A minibinder against ribosomal protein uL10

The binder covers a largely hydrophobic surface of large ribosomal subunit protein uL10 from Chloroflexota, built from a few strands, the helices beside them and connecting loops. Every structure and binding outcome here is computed, not measured.

Target sequence: MAINKAKKQEIYSSYLELLRRTQGMIITEYRGMSVKDLTAVRKALRPADCSYVVVKNTIFKIALRETGFAAPDLFEGPVAVALAHSDVAKTTKALLGIKDQPLLVLKGAVIGQAVFKAEQLEMLATMPTLEEARATLVGTLQSPATGFLALIGTPAQNLAQVLKAYSDKLSGGANDAA

Starting binder, 64 residues in three helices: HSEEDRREVEEVFEISSELIAELAKKGMYREVLTLLAPAYVFFYEKMGKEYAKEMYRKLAEKIQ

Structure prediction before any mutation:
């Protein structure tokens, strides 16, 4: 049954609210899983301060673009996302630790404009928390941005694209003094 | 090849440190995470987990 326009708008608004509170997300496919299986996944994710949401792919991709997230080609088939509110690495680790759900497939992750492949999730799960990084913030950095444009100009990689996006934002928008 | 990788990761580290410092100064901590994550995975893929953790920690210290 097709979802009417009013229902689509309600779903879209709920996605915007969730994504505004999201630091990053892990994309999963739940094909063949029961409601009981999905409940078990939610239970396993409870310590990780995340929301595990079955999404309407077309509507969710529109909401991603509106809230500054990449919308990769990972949103095909029956997709549920783990929306990490405070700790993407912990959420990723919790999902990787689920061993009693063989039908659960981890497809990748999205953190802002950065897209991570499924094979990169084990690396991402080992990343220290942002709070740990901020707790050690002291001092002043002075470095020229020498060579940064050369790195961006090489064949595109996920990192190069993200570095370029933020470098452009800092240079072109709010950073006329430099 | 290890020397070339070392130079490459050092350049990425220096550029990332500068960008993180600017983002943090502006209070843009979500954007700091958005930069830190792909940098960490880059260091991990080039040099391994322990190196990546050390570079991540050093990035955090450099933006102090």

The binder's second helix makes most of the initial contacts, touching target strand residues I111, A114 and F116, the stretch from Q120 to P128, and the helix carrying L159 and Y166. Each design mutates the incumbent, the best binder so far, and is compared with it. Mutations always name binder residues.

1. Should E31I be made, recognition of the target is predicted to continue unaltered. Binder E31, in the second helix, lies against target Y166, whereas isoleucine finds no steady partner and the binder shifts. That contact seems dispensable here, and the starting design remains the incumbent.

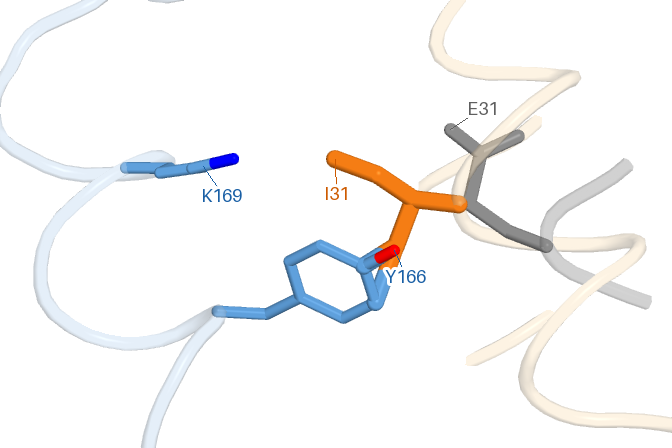
E31I with target Y166 and K169; in the close-ups, old side chains are gray, new ones orange and target residues blue. Dashes in these pictures mark polar contacts in a single prediction; some don't hold up in repeat predictions, and the text doesn't count them.

2. The predicted binding call for E18L, L19F, V41Q and Y56W is a large loss. No reliable arrangement of the complex emerges. Beforehand, binder E18 and L19 only graze the target, V41 sits against target F116, Q120 and M123, and Y56 touches target M127 and hydrogen-bonds to the P128 backbone. A polar glutamine or bulky tryptophan could disturb these sites, but the effects cannot be separated, and all are discarded.

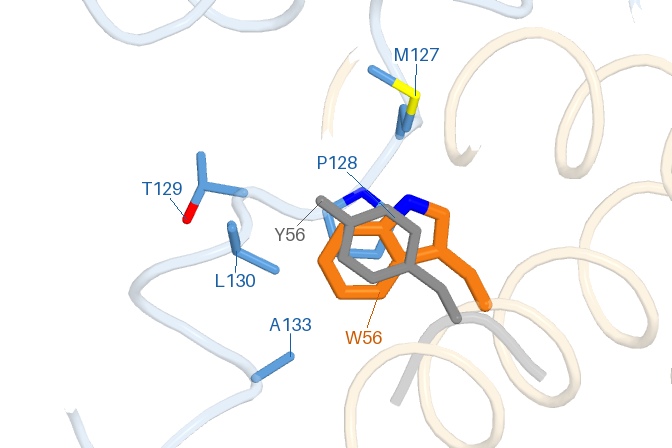
Y56W with target M127, P128, T129, L130 and A133.

3. R30F on the target: probable improvement. Arginine, early in the second helix, hydrogen-bonds to the backbone of target T22. Phenylalanine instead rests against target F69 and G112 as the binder repositions. An aromatic neighbor and a glycine, which leaves room for a flat ring, plausibly offer more than the old hydrogen bond did. This design becomes the incumbent.

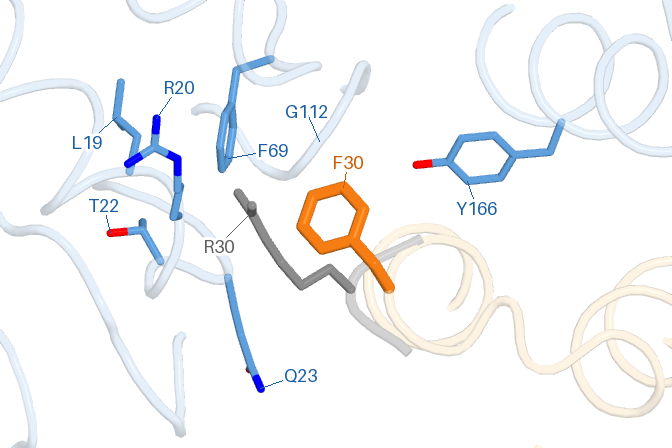
R30F with target residues including T22, Q23, F69 and G112.

4. The complex bearing L35W and A37F is likely looser than with the incumbent. Binder L35 touches target L163 and Y166, but tryptophan holds neither. Phenylalanine at 37 keeps alanine's target partners I111, F116 and M127 and adds V88 and L124. The binder moves, however, and its F42 leaves target A156. The added bulk may keep the second helix from seating properly, so neither mutation is kept.

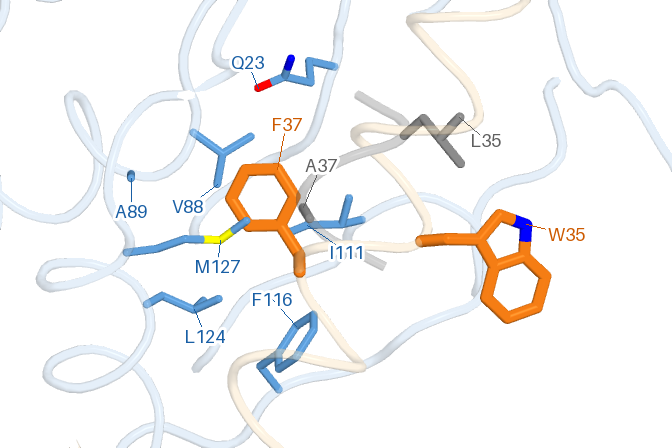
A37F and L35W with target residues including V88, I111, F116, L124 and M127.

5. Next come E22V and A39M, and the predicted call is reduced binding. Binder E22, in the first helix, touches target L170, while A39, in the second, brushes target L159. Neither replacement makes steady contact, and the displaced binder also loses touch with target S167, L130 and A156. Extra hydrophobicity apparently buys little without a surface to meet. The incumbent stands.

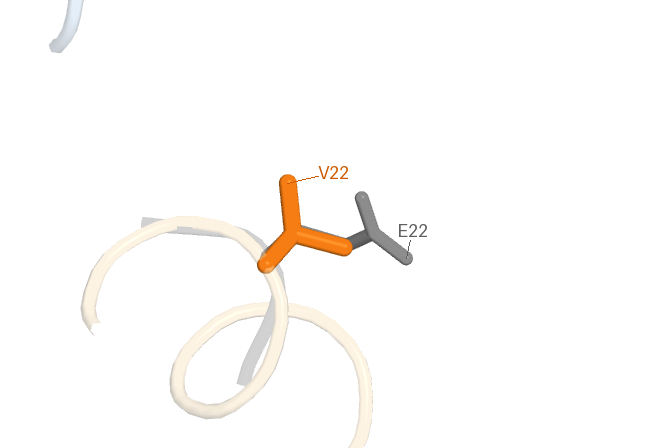
E22V, with the old binder laid onto the new pose and no target residue close enough to draw.

6. Should L35I and P38A be made, recognition of the target is expected to improve. Isoleucine keeps target L163 but releases Y166. Proline sits against target A114, F116, L159 and V162, while alanine makes only light contact there. The binder resettles, bringing its V12 to target L159 and its F30 to target G68. Removing a proline may regularize the second helix, though neither mutation is tested alone. Both enter the incumbent.

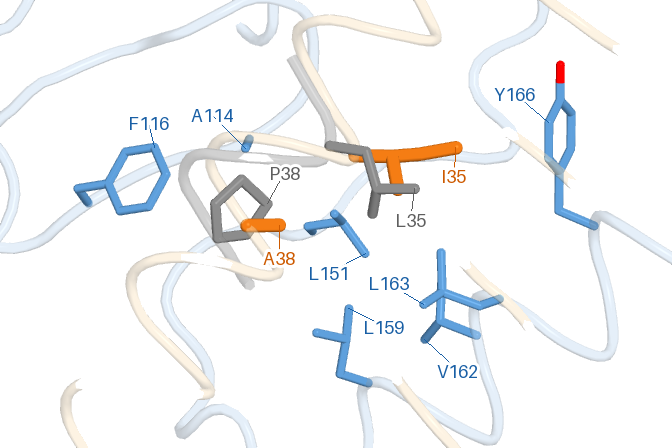
P38A and L35I with target residues including A114, F116, L159, V162 and L163.

7. The computed binding call for E18K is no change. This first-helix glutamate has no steady partner, and lysine merely brushes target S167. Reversing a charge at the rim of the interface seems to matter little, and the incumbent keeps E18.

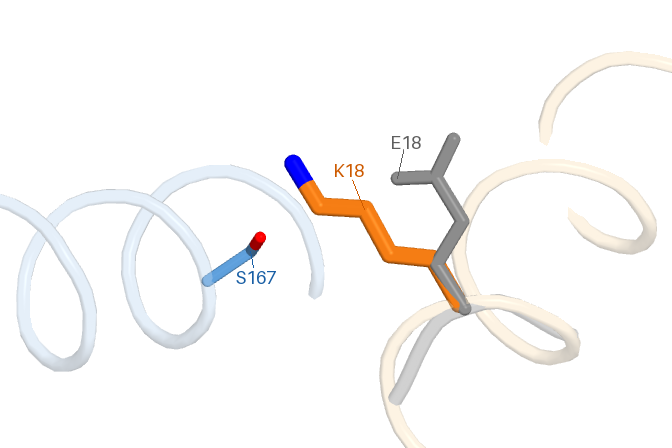
E18K with target S167.

8. V12F, Y29I, I35V and A60Y on the target: probable severe impairment. Phenylalanine at 12 adds target L163 to valine's L159 and A160, and tyrosine at 60 firms up a light contact with target L130. But position 29 loses target L137 and V138, position 35 trades target L163 for Y166, and binder E11 and I15 leave target A160. The larger rings may push the first helix out of register, although no single cause is isolated. The set is dropped.

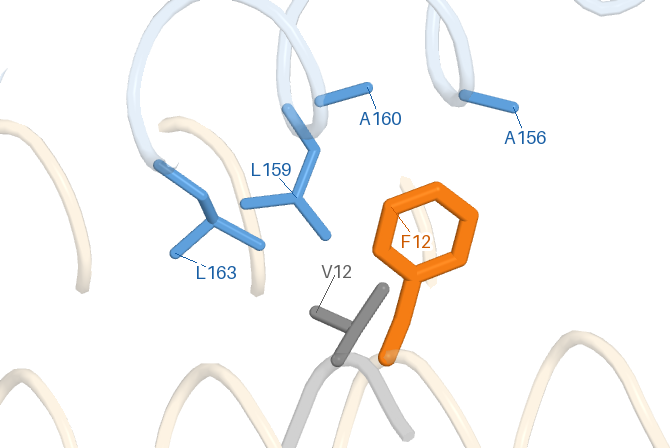
V12F with target A156, L159, A160 and L163.

9. The complex bearing E31V and Y40T is likely far looser than with the incumbent, and cannot be modelled with confidence. In the incumbent, binder E31 hydrogen-bonds to target S143. Binder Y40 lies along target T126, M127 and P128, hydrogen-bonding to both the side chain and backbone of T126. Threonine has a hydroxyl but lacks tyrosine's reach. Since E31I was tolerated earlier, Y40T is the stronger suspect. Neither is kept.

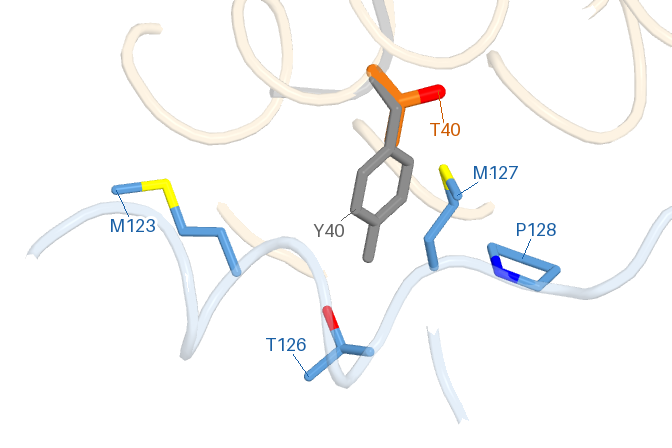
Y40T, laid onto the earlier design's pose, with target M123, T126, M127 and P128.

10. For Y29Q and E45Y, the predicted call is greatly reduced binding. Glutamine gives up the contact of binder Y29 with target L137 and V138. Binder E45 hydrogen-bonds to target Q120 and leans on M123, whereas tyrosine only skims target A156. Binder V41 also slips off target Q120 and L124. Losing holds at both ends of the second helix may explain the result, and the incumbent stays.

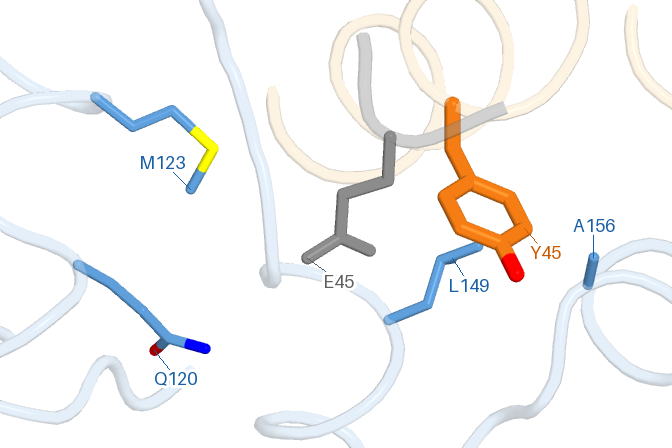
E45Y with target Q120, M123, L149 and A156.

11. Should L19A be made, recognition is predicted to stay about the same. The first-helix leucine touches target L163, Y166 and S167, while alanine just reaches L163. The first helix leaves target A160, but binder E31 and I35 gain target Y166, and binder R57 gains target T136. The rearrangement appears to compensate for the smaller side chain. The incumbent retains L19.

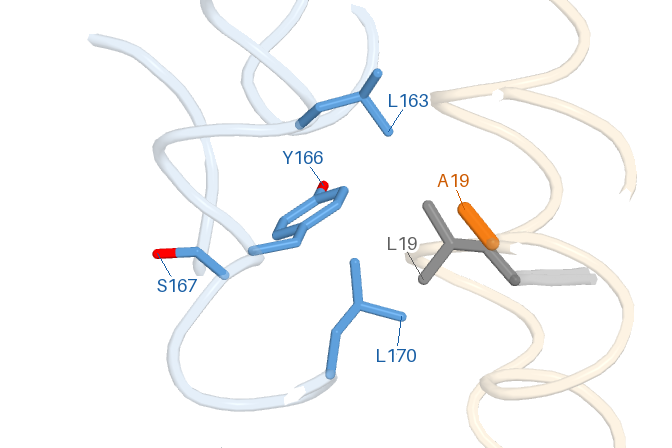
L19A with target L163, Y166, S167 and L170.

12. The predicted binding call for L33E and Y56M is a loss. Position 33 leaves target Q23 and I111 for L130, placing an acid beside a hydrophobic side chain. Methionine at 56, in the third helix, keeps target M127 and P128 but loses A133 and tyrosine's hydrogen bond to the P128 backbone. Either change could be costly, and both are set aside.

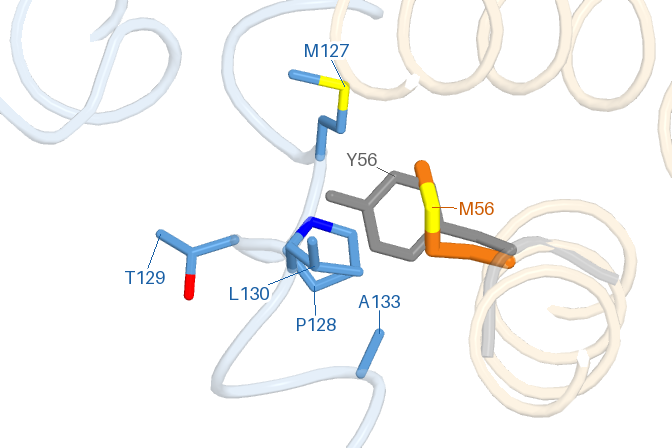
Y56M with target M127, P128, T129, L130 and A133.

13. L19Y and Y56D on the target: probable severe impairment. Tyrosine at 19 loses leucine's partners and only grazes target L159. Aspartate at 56 stays near target P128 and hydrogen-bonds to T129, but gives up M127, A133 and the backbone bond. A short, charged side chain probably covers this nonpolar patch poorly, though L19Y may share the blame. The incumbent is unchanged.

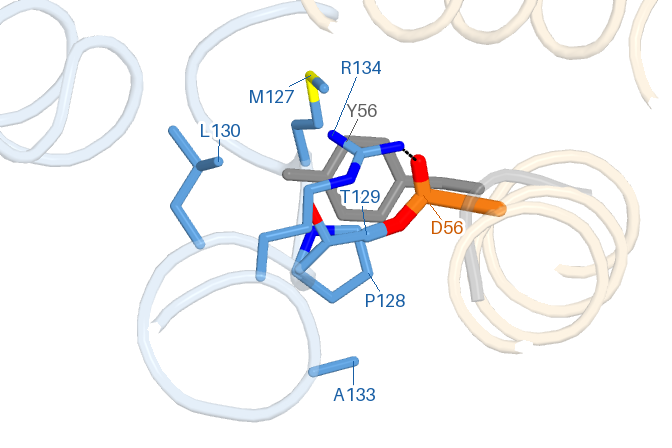
Y56D with target residues including M127, P128, T129 and A133.

14. The complex bearing V12I, I15L, F30N and L33Q is likely looser than with the incumbent. Position 12 keeps target L159 but loses A160, and position 15 keeps target L163 while exchanging A160 and K164 for L149. Asparagine forfeits everything binder F30 touched, including target G68, F69 and G112, and glutamine at 33 loses target I111. Removing the ring that helped in design 3 is a plausible cause. None of these is carried forward.

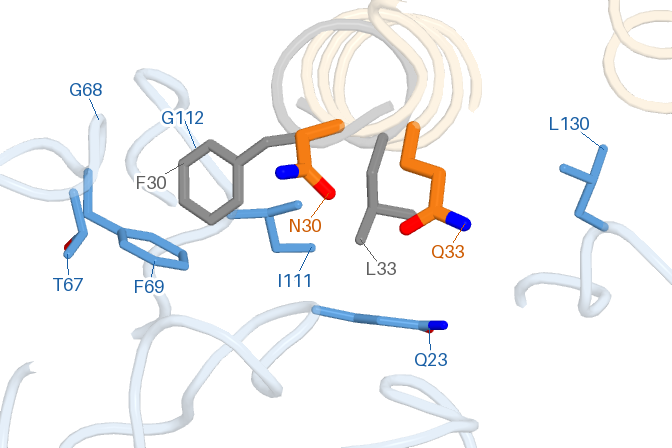
F30N and L33Q with target residues including Q23, G68, F69, I111 and G112.

15. For Y40V alone, the predicted call is greatly reduced binding. The model finds no dependable placement for the binder. Valine can neither hydrogen-bond to target T126 through its side chain nor spread across M127 and P128 as the ring does. Together with design 9, this suggests that tyrosine's length, ring and hydroxyl make it an anchor. Y40 stays.

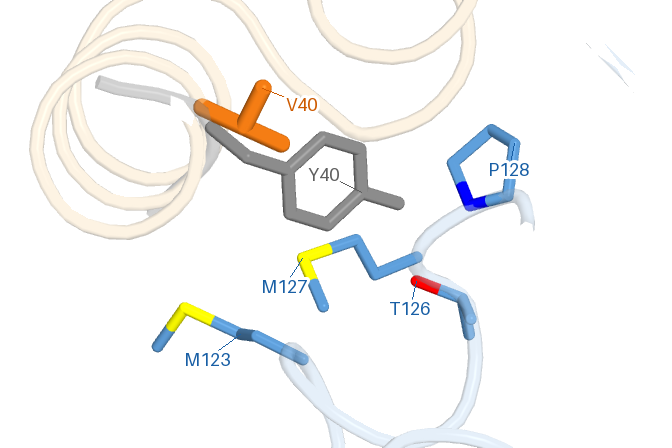
Y40V, laid onto the earlier design's pose, with target M123, T126, M127 and P128.

16. Should E18K, L19A, L33R and K62F be made, recognition is expected to improve. Lysine at 18 brushes target A145, and position 19 moves from target L163, Y166 and S167 to L170. Arginine at 33 keeps target Q23 but loses I111, while phenylalanine at 62 skims target L141. As the first helix leaves target A160, binder L23, K26 and M28 gather at target K169, with K26 hydrogen-bonding to its backbone. E18K and L19A were each neutral alone, so the gain presumably needs the other mutations or the combination. All four enter the incumbent.

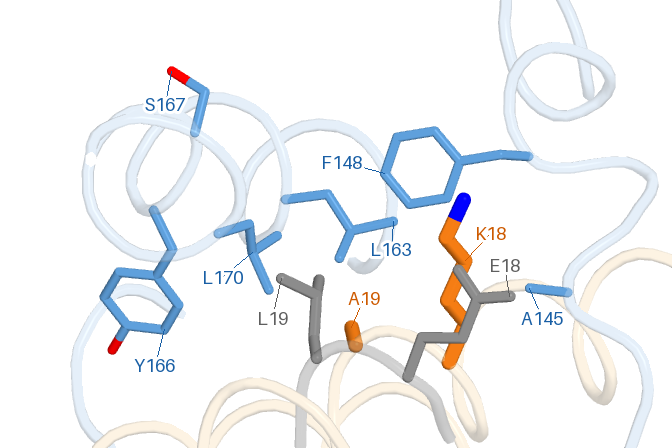
L19A and E18K with target residues including A145, L163, Y166, S167 and L170.

17. The computed binding call for E11K is no change. The first-helix glutamate grazes target A150, whereas lysine lies against target L151, and binder V41 picks up target L124. These modest additions seem too small to matter, and E11 remains.

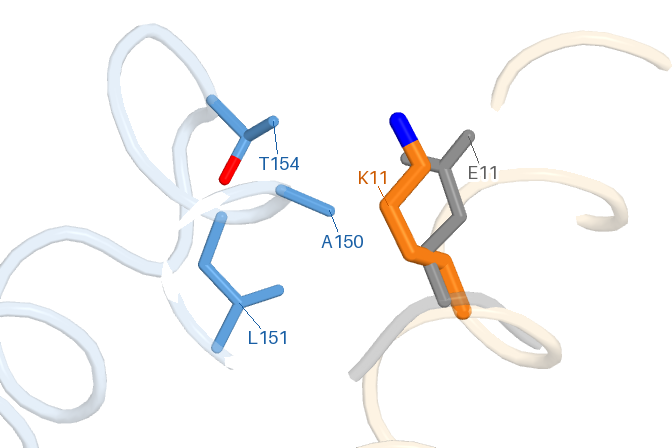
E11K with target A150, L151 and T154.

18. S17T, A38I, E45I and Y56F on the target: probable impairment. Position 17 has no steady contact either way, and position 38 swaps target L159 for A114. Isoleucine at 45 keeps target M123 but cannot hydrogen-bond to Q120. Phenylalanine at 56 keeps most of tyrosine's neighbors but loses its bonds to the backbone of target P128 and L130. The missing hydrogen bonds or crowding at 38 could be responsible, and the incumbent holds.

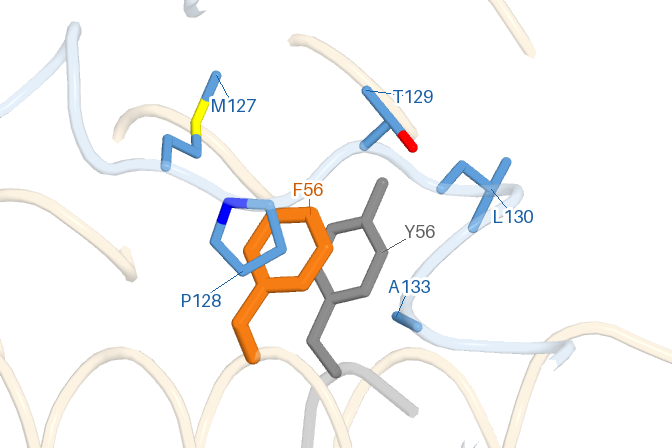
Y56F with target M127, P128, T129, L130 and A133.

The overall best is design 16, which carries E18K, L19A, R30F, L33R, L35I, P38A and K62F. It is predicted to bind far better than the starting design, with a confidently modelled interface.

Final sequence: HSEEDRREVEEVFEISSKAIAELAKKGMYFEVRTILAAAYVFFYEKMGKEYAKEMYRKLAEFIQ

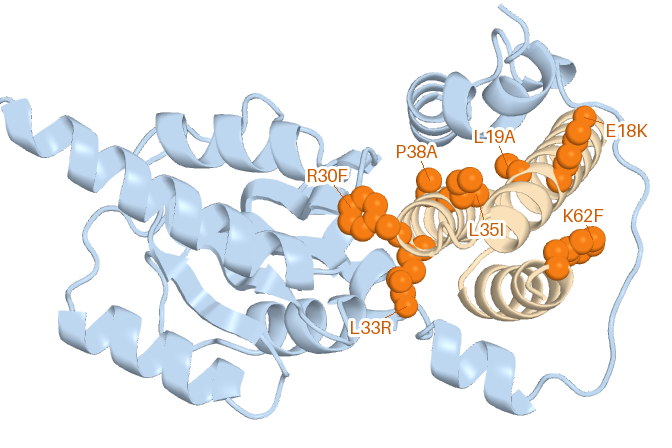
The whole final complex, with the target pale blue, the binder pale orange and side chains that differ from the start as orange spheres.

The predictions favor a binder whose second helix carries the interface. The clearest evidence, from single mutations, supports tyrosine at binder position 40, hydrogen-bonded to target T126, and phenylalanine at 30, beside target F69 and G112. Between and around them, the favored side chains are compact and nonpolar: binder I35 against target L163, A37 against I111 and F116, A38 against L159, and V41 against F116.

The predictions also favor keeping binder Y56, which bonds to the target backbone at P128 and L130, and binder E45, which bonds to target Q120. Every design replacing either fares worse, though always with other mutations present. The first helix seems more adaptable, tolerating lysine at 11 or 18 and alanine at 19. The models argue chiefly against shortening Y40 and, more tentatively, against making F30 polar, adding bulk at 35, 37 or 38, or removing the hydrogen-bonding groups at 45 and 56.